# Shaping a minibinder for an OmpA family protein

A proline, set in a loop dotted with acidic residues, is the landmark of this site on an OmpA family protein from a Myxococcales bacterium. Facing it is a helical minibinder of 84 residues.

Target sequence: MLRKYILILSVLSLTAFAGCKKGETETTTPEPEPTPEPAPEPEPEADEENGVRFEGARLVIPRHIQFATGSDEILPESGPLLDSITALLRRARSVDTLHVTGHTDQRGSEEDNQSLSERRAAAVVAALRERGLTLEIDSAGRGESEPLCTDNTPECDERNRRVEFVVERRAE

Starting binder: MAALALVNGKMGRRIRRLSPEQRRLFNYLRRQAKKEVKKFKTPEELYKYEKRRFRRAPPVKKFPELLKLAVDFVWRVEKKKAQQ

Predicted complex (target, then binder):
């Protein structure tokens, strides 16, 4: 629970009576953002960029990065998602390393899916680099070994075809 | 391990009593083990390989006993095919 940075409203004390802004000459309209907060209300932790947010060390994304069938080619409709991932990670000063992991559905051989997932993860890393992300990035593939869904259906296959993002934060 | 007759009784009853969620995972793991079964000389080697491969899979962590059940089932089926 942790929080960062400070303070209101609650302010106690200081504004003190005088800090209570009394002197109001005329209108002490309630302000939505008092400068010295009595007790800082914790801000929502997740800094969000179009649905991309942190949940602990995991980056939660609102949809999967899409690839051409059987390929490591990222489809153009995933460009805005990659932009959002990059923008969030550029603001995340505490992040030391990003881990990018590719996953496939169960179609095809395990060996082909391992290779495909590795190539897909590498393609995502390249796309983030092209957008200016400079932090350290590792990539890996897991093929079909980490399914989210085990049904034998196209919908389940779509859930399993994904790239996941986990961060390591620098030590103090 | 049990003879084929024991497998029919005990293994078959266990598979038949799986819940819908467990059955989906069992069938998934059965398909996965089938892809790899010919690479191994014993069911224990196949199980060790699959256990390592799926060590981080949330559905497998929820029902870890189904991995061995799937491996044992596939091994017995493929052993019968090899005897034909």
């Amino acid at each position: 629970m942790l929080r960062k940075y400070i303070l209101i409203l609650s302010v106690l004390s200081l504004t003190a009576f005088a800090g209570c802004k009394k002197g109001e000459t005329e209108t002490t309209t309630p302000e939505p953002e008092p400068t010295p907060e009595p007790a800082p209300e914790p801000e929502p932790e997740a800094d969000e960029e179009n649905g991309v947010r942190f949940e602990g060390a995991r980056l939660v994304i609102p949809r999967h990065i899409q690839f051409a069938t059987g390929s490591d080619e990222i489809l153009p409709e995933s460009g805005p998602l990659l932009d959002s991932i990059t923008a969030l990670l550029r603001r995340a000063r505490s992040v030391d390393t990003l881990h990018v992991t590719g996953h496939t559905d169960q179609r095809g051989s395990e060996e082909d899916n391992q290779s495909l997932s590795e190539r897909r993860a590498a393609a995502v890393v390249a796309a983030l680099r092209e957008r200016g992300l400079t932090l350290e990035i590792d990539s890996a593939g897991r093929g079909e070994s980490e399914p989210l869904c085990t049904d034998n259906t196209p919908e389940c296959d779509e859930r399993n075809r994904r790239v996941e993002f986990v961060v390591e934060r620098r030590a103090e | 391990m049990a003879a084929l007759a024991l497998v029919n009784g005990k293994m078959g009853r266990r598979i038949r009593r799986l819940s819908p969620e467990q059955r989906r995972l069992f069938n998934y793991l059965r398909r996965q083990a089938k892809k790899e079964v010919k690479k191994f000389k014993t069911p224990e080697e196949l199980y060790k390989y699959e256990k390592r491969r799926f060590r981080r899979a949330p559905p497998v962590k929820k029902f870890p006993e189904l991995l061995k059940l799937a491996v044992d089932f596939v091994w017995r089926v493929e052993k019968k095919k090899a005897q034909q």

The proline is the target's Pro147, in the loop running from Arg142 to Asn152. The target's Gln106 and Gly108 lie in a neighboring loop, and its Glu110 sits on a helix. The binder meets this surface mainly with helices 3 and 4 and the stretch leading into helix 5.

Every structure and every change in binding here is computed, not measured. Each mutant is made from the running best and compared with it, beginning with the starting binder.

## 1. R31D

The binder's Arg31, on helix 3, hydrogen bonds to the target's Gln106 and rests against its Asn152. Does R31D compromise binding relative to the running best?

Result: Yes, it is predicted to compromise it. Asp31 only grazes Gln106. Aspartate is probably too short to reach these partners, and it brings negative charge to an already acidic surface. Arg31 stays.

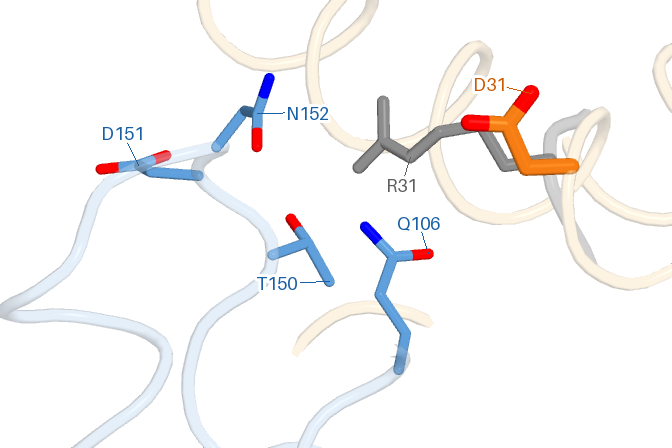
R31D near Gln106, Thr150 and Asn152, with the old side chain gray, the new one orange and the target's residues blue. Dashes in these pictures mark polar contacts in a single prediction; a bond that most other predictions lack is treated as absent in the text.

## 2. Y28F

The binder's Tyr28, on helix 3, lies against the target's Gln106, Pro147 and Thr150 and hydrogen bonds to the backbone of Glu144. Can you explain what Y28F does to binding?

Result: It enhances predicted binding, and the mutant becomes the running best. Phe28 keeps the packing without the hydrogen bond, while the binder's Arg31 gains a bond to the target's Thr150 backbone. The ring seems to be what counts. A partly buried hydroxyl must repay the cost of shedding water, and this one may not.

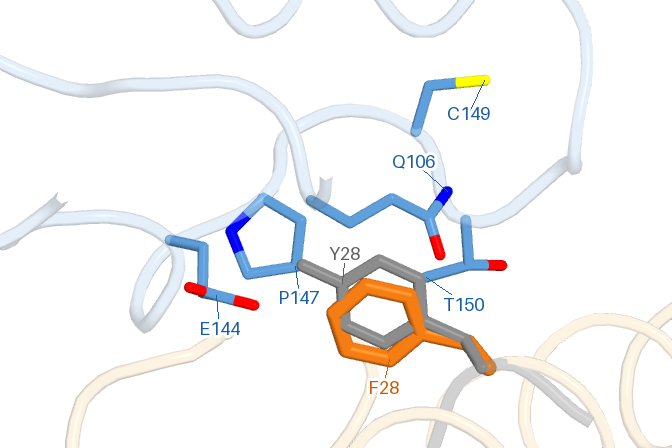
Y28F among the target's Gln106, Glu144, Pro147 and Thr150.

## 3. A57S

The binder's Ala57, in the loop after helix 4, nestles against the target's Pro147. Might you tell me whether A57S makes this a weaker binder?

Result: Yes, a weaker binder in the prediction. Ser57 makes only glancing contact with the target's Ser145, Glu146 and Pro147. A small nonpolar methyl group probably suits the proline ring better than a hydroxyl with no clear partner. Ala57 is kept.

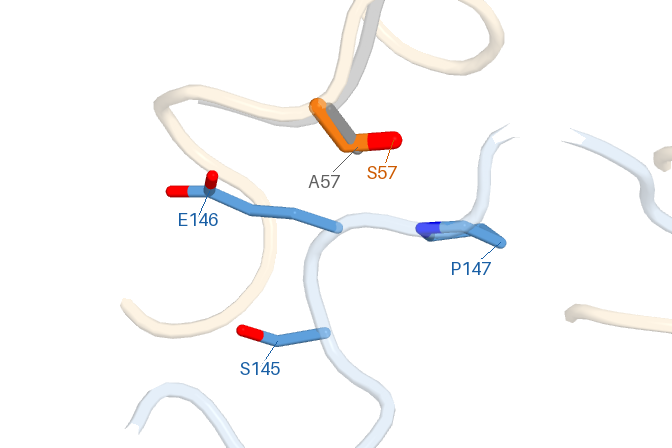
A57S beside the target's Ser145, Glu146 and Pro147.

## 4. R24K, K39R and R53Q

On the binder's helix 3, Arg24 forms a salt bridge with the target's Asp151, and Lys39 forms one with Glu111. On helix 4, Arg53 leans on the target's Glu110 and makes a backbone hydrogen bond with Ser145. What's the likely effect of R24K, K39R and R53Q together?

Result: Likely a loss in binding, so none is kept. Lys24 preserves its salt bridge, but Arg39 finds no lasting partner and Gln53 just brushes Glu110 and Ser145. The binder's Pro59 also leaves the target's Thr150. New contacts from the binder's Lys35 to Ser109 and its Glu36 to the Glu110 backbone evidently do not compensate. Weaker pairing with the target's glutamates is a plausible cause, though no single substitution can be blamed.

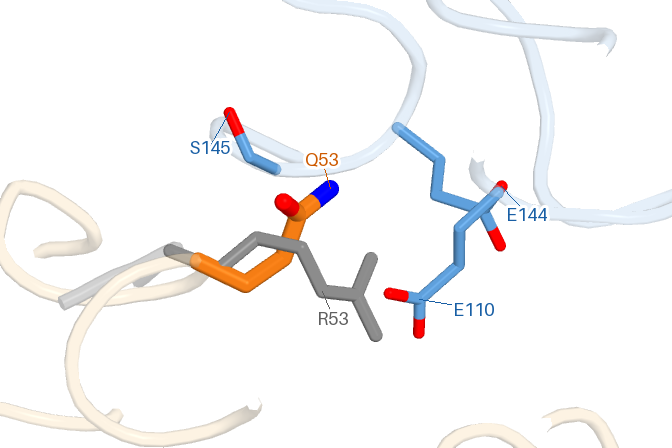
R53Q near the target's Glu110, Glu144 and Ser145.

## 5. R56K and A57T

In the binder's loop, Arg56 lies along the target's Glu146 and forms a salt bridge with it, while Ala57 touches Pro147. Do R56K and A57T compromise binding relative to the running best?

Result: Yes, severely, according to the prediction, and both are dropped. Lys56 holds no stable contact. Thr57 still touches Pro147 and adds a hydrogen bond to the target's Ser145 backbone. The binder's Arg53 gains a salt bridge with Glu110, but its Pro59 loses Thr150. The shorter lysine, the bulkier threonine or both may unsettle the loop.

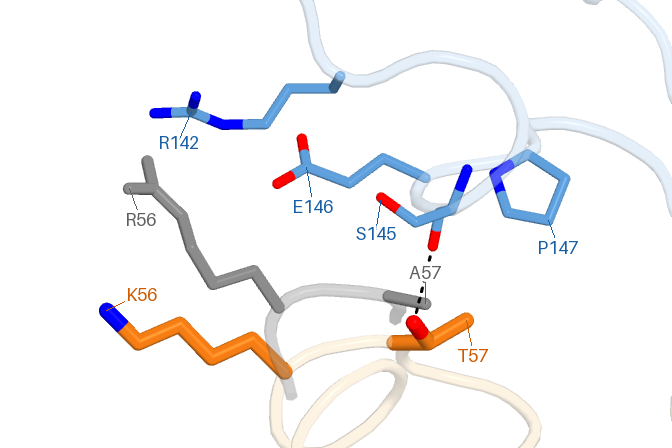
R56K and A57T beside the target's Arg142, Ser145, Glu146 and Pro147.

## 6. R53M and F54R

On the binder's helix 4, Arg53 contacts the target's Glu110 and Ser145, and Phe54 rests on Ser145. How would you describe what R53M and F54R do to binding?

Result: They greatly impair predicted binding and are set aside. The mutant has no reliable placement on the target, so its contacts cannot be read. The pair removes a positive charge beside Glu110 and swaps a packing ring for a charged chain, and either could be costly.

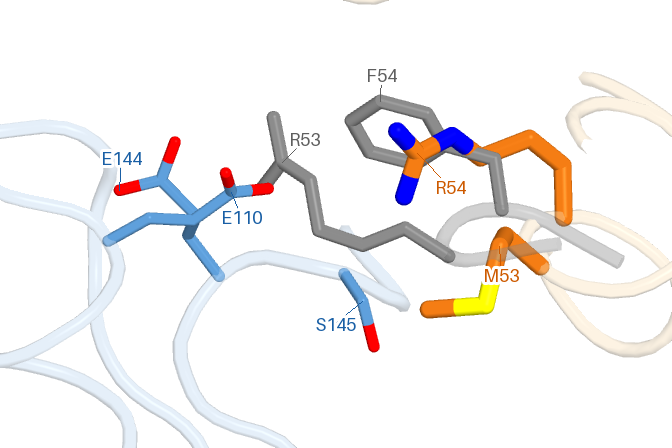
R53M and F54R near the target's Glu110, Glu144 and Ser145.

## 7. Y49L, R53K and F54Y

The binder's Tyr49, also on helix 4, hydrogen bonds to the target's Glu110. Arg53 touches Glu110 and Ser145, and Phe54 touches Ser145. I was wondering, do Y49L, R53K and F54Y make this a weaker binder?

Result: Yes, a far weaker one as modelled, and the running best stands. How the mutant would sit is uncertain. Although Lys53 keeps the charge and Tyr54 the ring, Leu49 cannot make the tyrosine's hydrogen bond. This face may need its particular shapes and bonding groups, but the three effects cannot be separated.

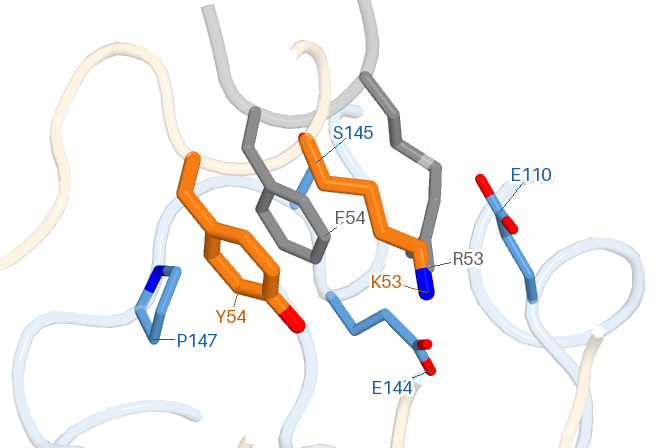
R53K and F54Y near the target's Glu110, Ser145 and Pro147.

## 8. E36Y

The binder's Glu36, on helix 3, sits close to the like charges of the target's Glu110 and Glu111. What's the likely effect of E36Y?

Result: Likely a loss in binding, so Glu36 remains. Tyr36 removes the like-charge pairing and hydrogen bonds to the Glu110 backbone, so the contacts do not explain the loss. Perhaps a bulky ring fits poorly here.

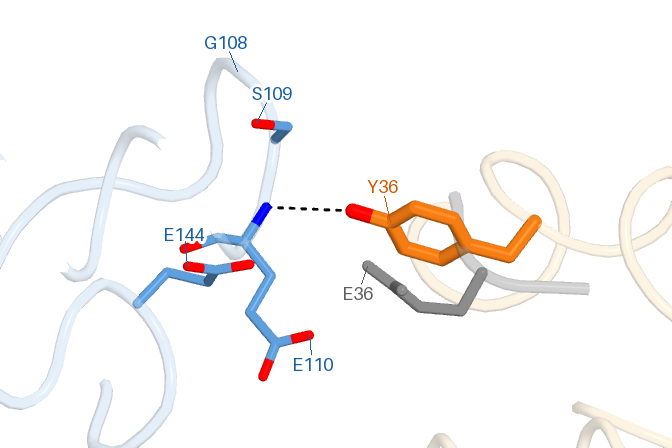
E36Y beside the target's Gly108, Ser109 and Glu110.

## 9. L25F and R53W

The binder's Leu25, on helix 3, only skims the target's Thr150, while Arg53 meets Glu110 and Ser145. Do L25F and R53W compromise binding relative to the running best?

Result: Yes, the computed loss is large, and neither is kept. No dependable bound arrangement emerges. Tryptophan puts a broad, neutral ring beside an acidic residue, which may be unwelcome, though Phe25 could also contribute. Every mutant that replaces Arg53 has fared worse, but always with other substitutions present.

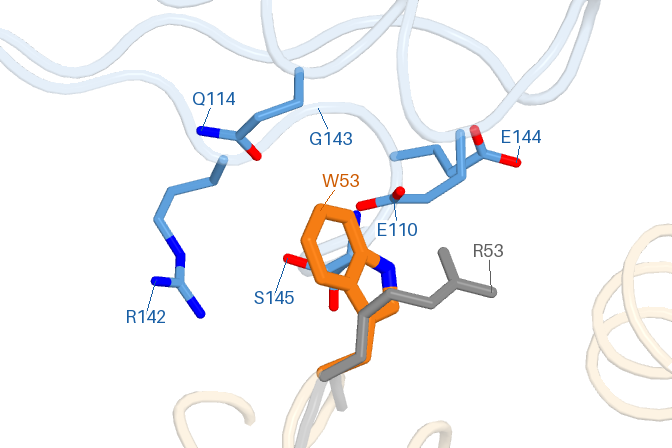
R53W, overlaid on the running best's pose, near the target's Glu110, Glu144 and Ser145.

## 10. K35S

The binder's Lys35, on helix 3, hydrogen bonds to the backbone of the target's Gln106 and Gly108 and forms a salt bridge with Glu144. Can you explain what K35S does to binding?

Result: It sharply impairs predicted binding, so Lys35 stays. Ser35 has no lasting contact with the target, and the binder's Arg31 loses its bond to the Thr150 backbone. Lysine's long reach and charged tip appear to tie the two target loops together, which serine is too short to do.

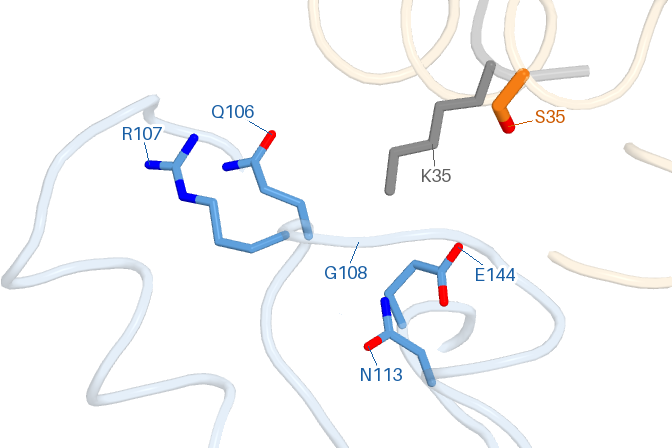
K35S near the target's Gln106, Gly108 and Glu144.

## 11. A57V

The binder's Ala57 sets its methyl group against the target's Pro147. Could you tell me whether A57V makes this a weaker binder?

Result: Yes, much weaker in the prediction, and Ala57 is retained. The mutant cannot be placed on the target with confidence. Valine is nonpolar like alanine, so its branched bulk is the likely problem. Together with the serine and threonine mutants, this suggests a tight spot with little room beyond a methyl group.

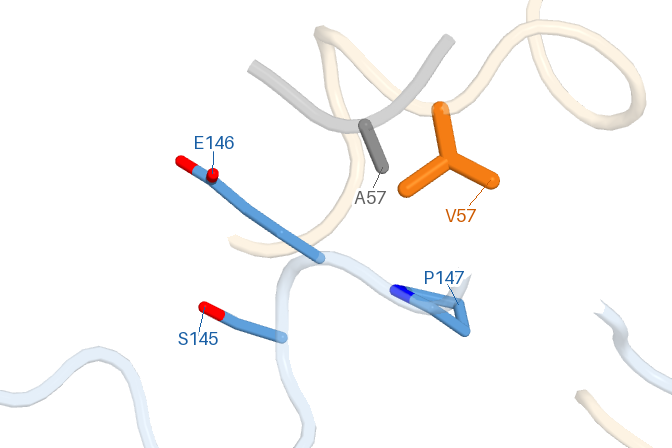
A57V beside the target's Ser145, Glu146 and Pro147.

## 12. R24A and P59L

The binder's Arg24 lies against the target's Asp151 in a salt bridge, and its Pro59, on helix 5, rests on Thr150. What's the likely effect of R24A and P59L?

Result: Likely a gain in binding, and both pass into the new running best. Ala24 gives up the salt bridge and scarcely reaches Thr150 and Asp151. Leu59 settles against the target's Leu148 and Cys149. This new hydrophobic contact may outweigh the lost charge pair, although neither substitution is tested alone.

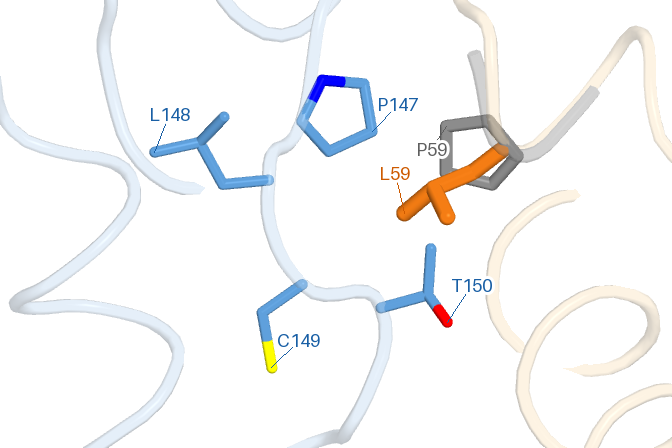
P59L beside the target's Pro147, Leu148, Cys149 and Thr150.

## 13. F28L

The binder's Phe28 fits against the target's Gln106, Pro147 and Thr150. Does F28L compromise binding relative to the running best?

Result: Yes, it is predicted to compromise it heavily, and Phe28 stays. The mutant settles into no trustworthy position. Both tyrosine and phenylalanine support a bound arrangement, so hydrophobicity alone seems insufficient. A flat aromatic face probably covers the proline and its neighbors in a way leucine cannot.

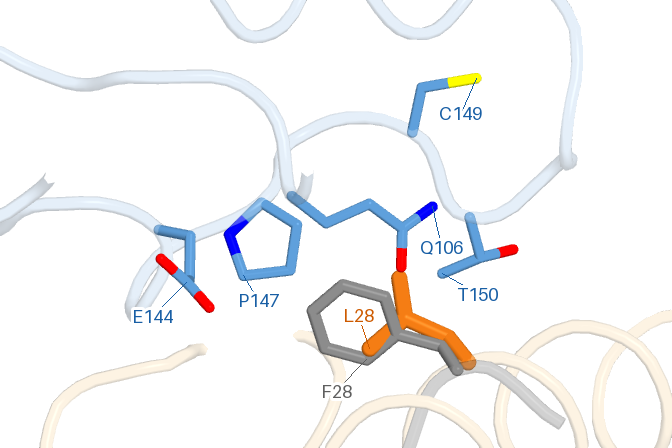
F28L among the target's Gln106, Pro147 and Thr150.

## 14. R23L, A24R and E36K

On the binder's helix 3, Arg23 has no consistent target contact, Ala24 grazes the target's Thr150 and Asp151, and Glu36 sits near the like-charged Glu110. What do R23L, A24R and E36K do to binding?

Result: They enhance predicted binding, and this mutant becomes the running best. Leu23 stays clear of the target, while the restored Arg24 regains its salt bridge with Asp151. Lys36 lies against Glu110 and forms a salt bridge with it. The binder's Tyr49 now packs against that glutamate and its Arg53 pairs with it, although its Glu50 brings a like charge close. Better charge matching is the probable reason, but the credit cannot be divided.

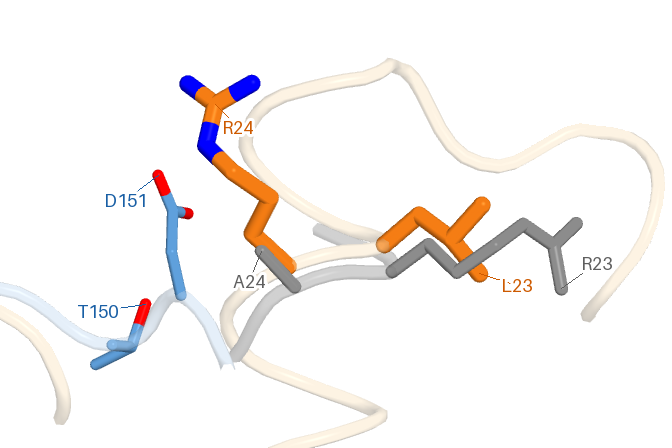
R23L and A24R, with the target's Thr150 and Asp151.

## 15. Q32M

The binder's Gln32, on helix 3, rests against the target's Glu144. I was wondering, does Q32M make this a weaker binder?

Result: Not weaker, just about equivalent in the prediction, so Gln32 stays. Met32 makes the same contact, and the binder's Lys36 adds a salt bridge with the target's Glu111 to no clear benefit. A side chain of similar length seems to serve here, with or without the amide.

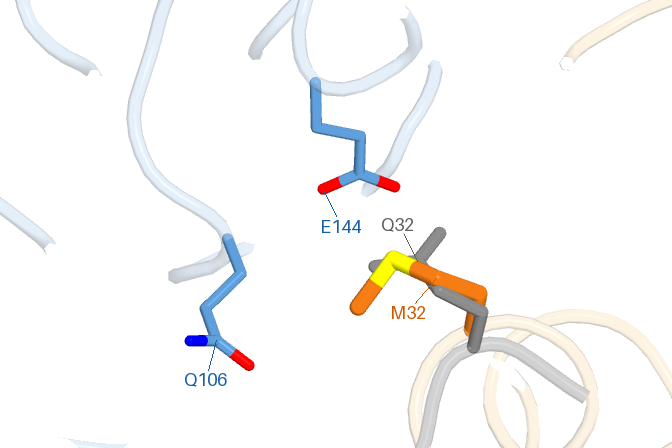
Q32M near the target's Gln106 and Glu144.

## 16. M1Q

The binder's Met1, in the loop that starts the chain, makes no persistent contact with the target. What's the likely effect of M1Q?

Result: Likely no real change, and Met1 is kept. Gln1 makes no such contact either, as expected for a position away from the interface.

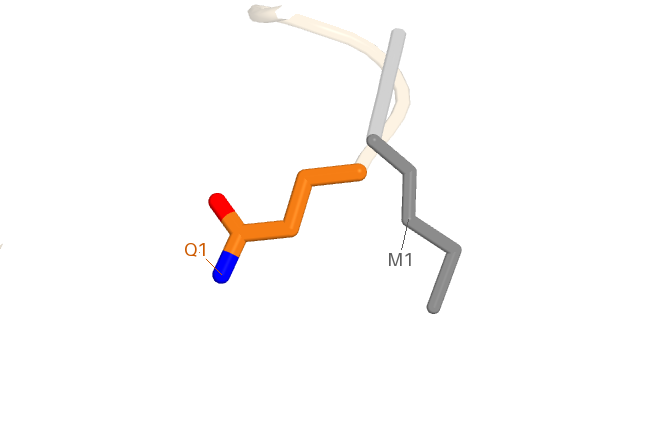
M1Q, with no target residue near enough to be drawn.

## Which design comes out best?

Mutant 14 is the overall best, carrying R23L, Y28F, E36K and P59L relative to the start. It is predicted to bind far better than the starting binder, and its interface is modelled with confidence.

Final binder: MAALALVNGKMGRRIRRLSPEQLRLFNFLRRQAKKKVKKFKTPEELYKYEKRRFRRAPLVKKFPELLKLAVDFVWRVEKKKAQQ

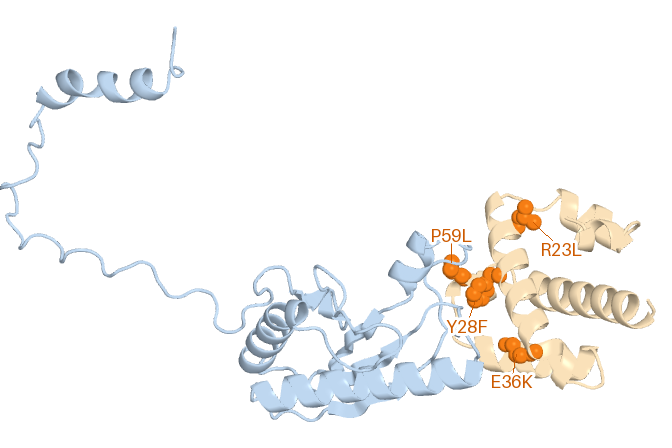
The whole final complex, with the target pale blue, the binder pale orange and the side chains that differ from the start as orange spheres.

## What does this target want from a binder?

The predictions favor close nonpolar packing around the target's Pro147. That means an aromatic ring at binder position 28, preferably phenylalanine, and a small alanine at 57. Leucine at 59 extends the patch to the target's Leu148 and Cys149, though its benefit is seen only alongside another substitution.

Around this patch, they favor long, positive side chains. The clearest cases are the binder's Lys35, linking the target's Gln106 and Gly108 backbone to Glu144, and its Arg31, reaching Gln106 and Thr150. Combined mutants also support the binder's Arg24 opposite Asp151, Arg56 beside Glu146, and Lys36 and Arg53 around Glu110, with Tyr49 and Phe54 completing the helix 4 face. Binder position 32 accepts glutamine or methionine.

The predictions disfavor leucine at binder position 28, aspartate at 31, serine at 35, tyrosine at 36, and polar or branched side chains at 57. They also argue against remodelling the helix 4 face, even with seemingly conservative substitutions.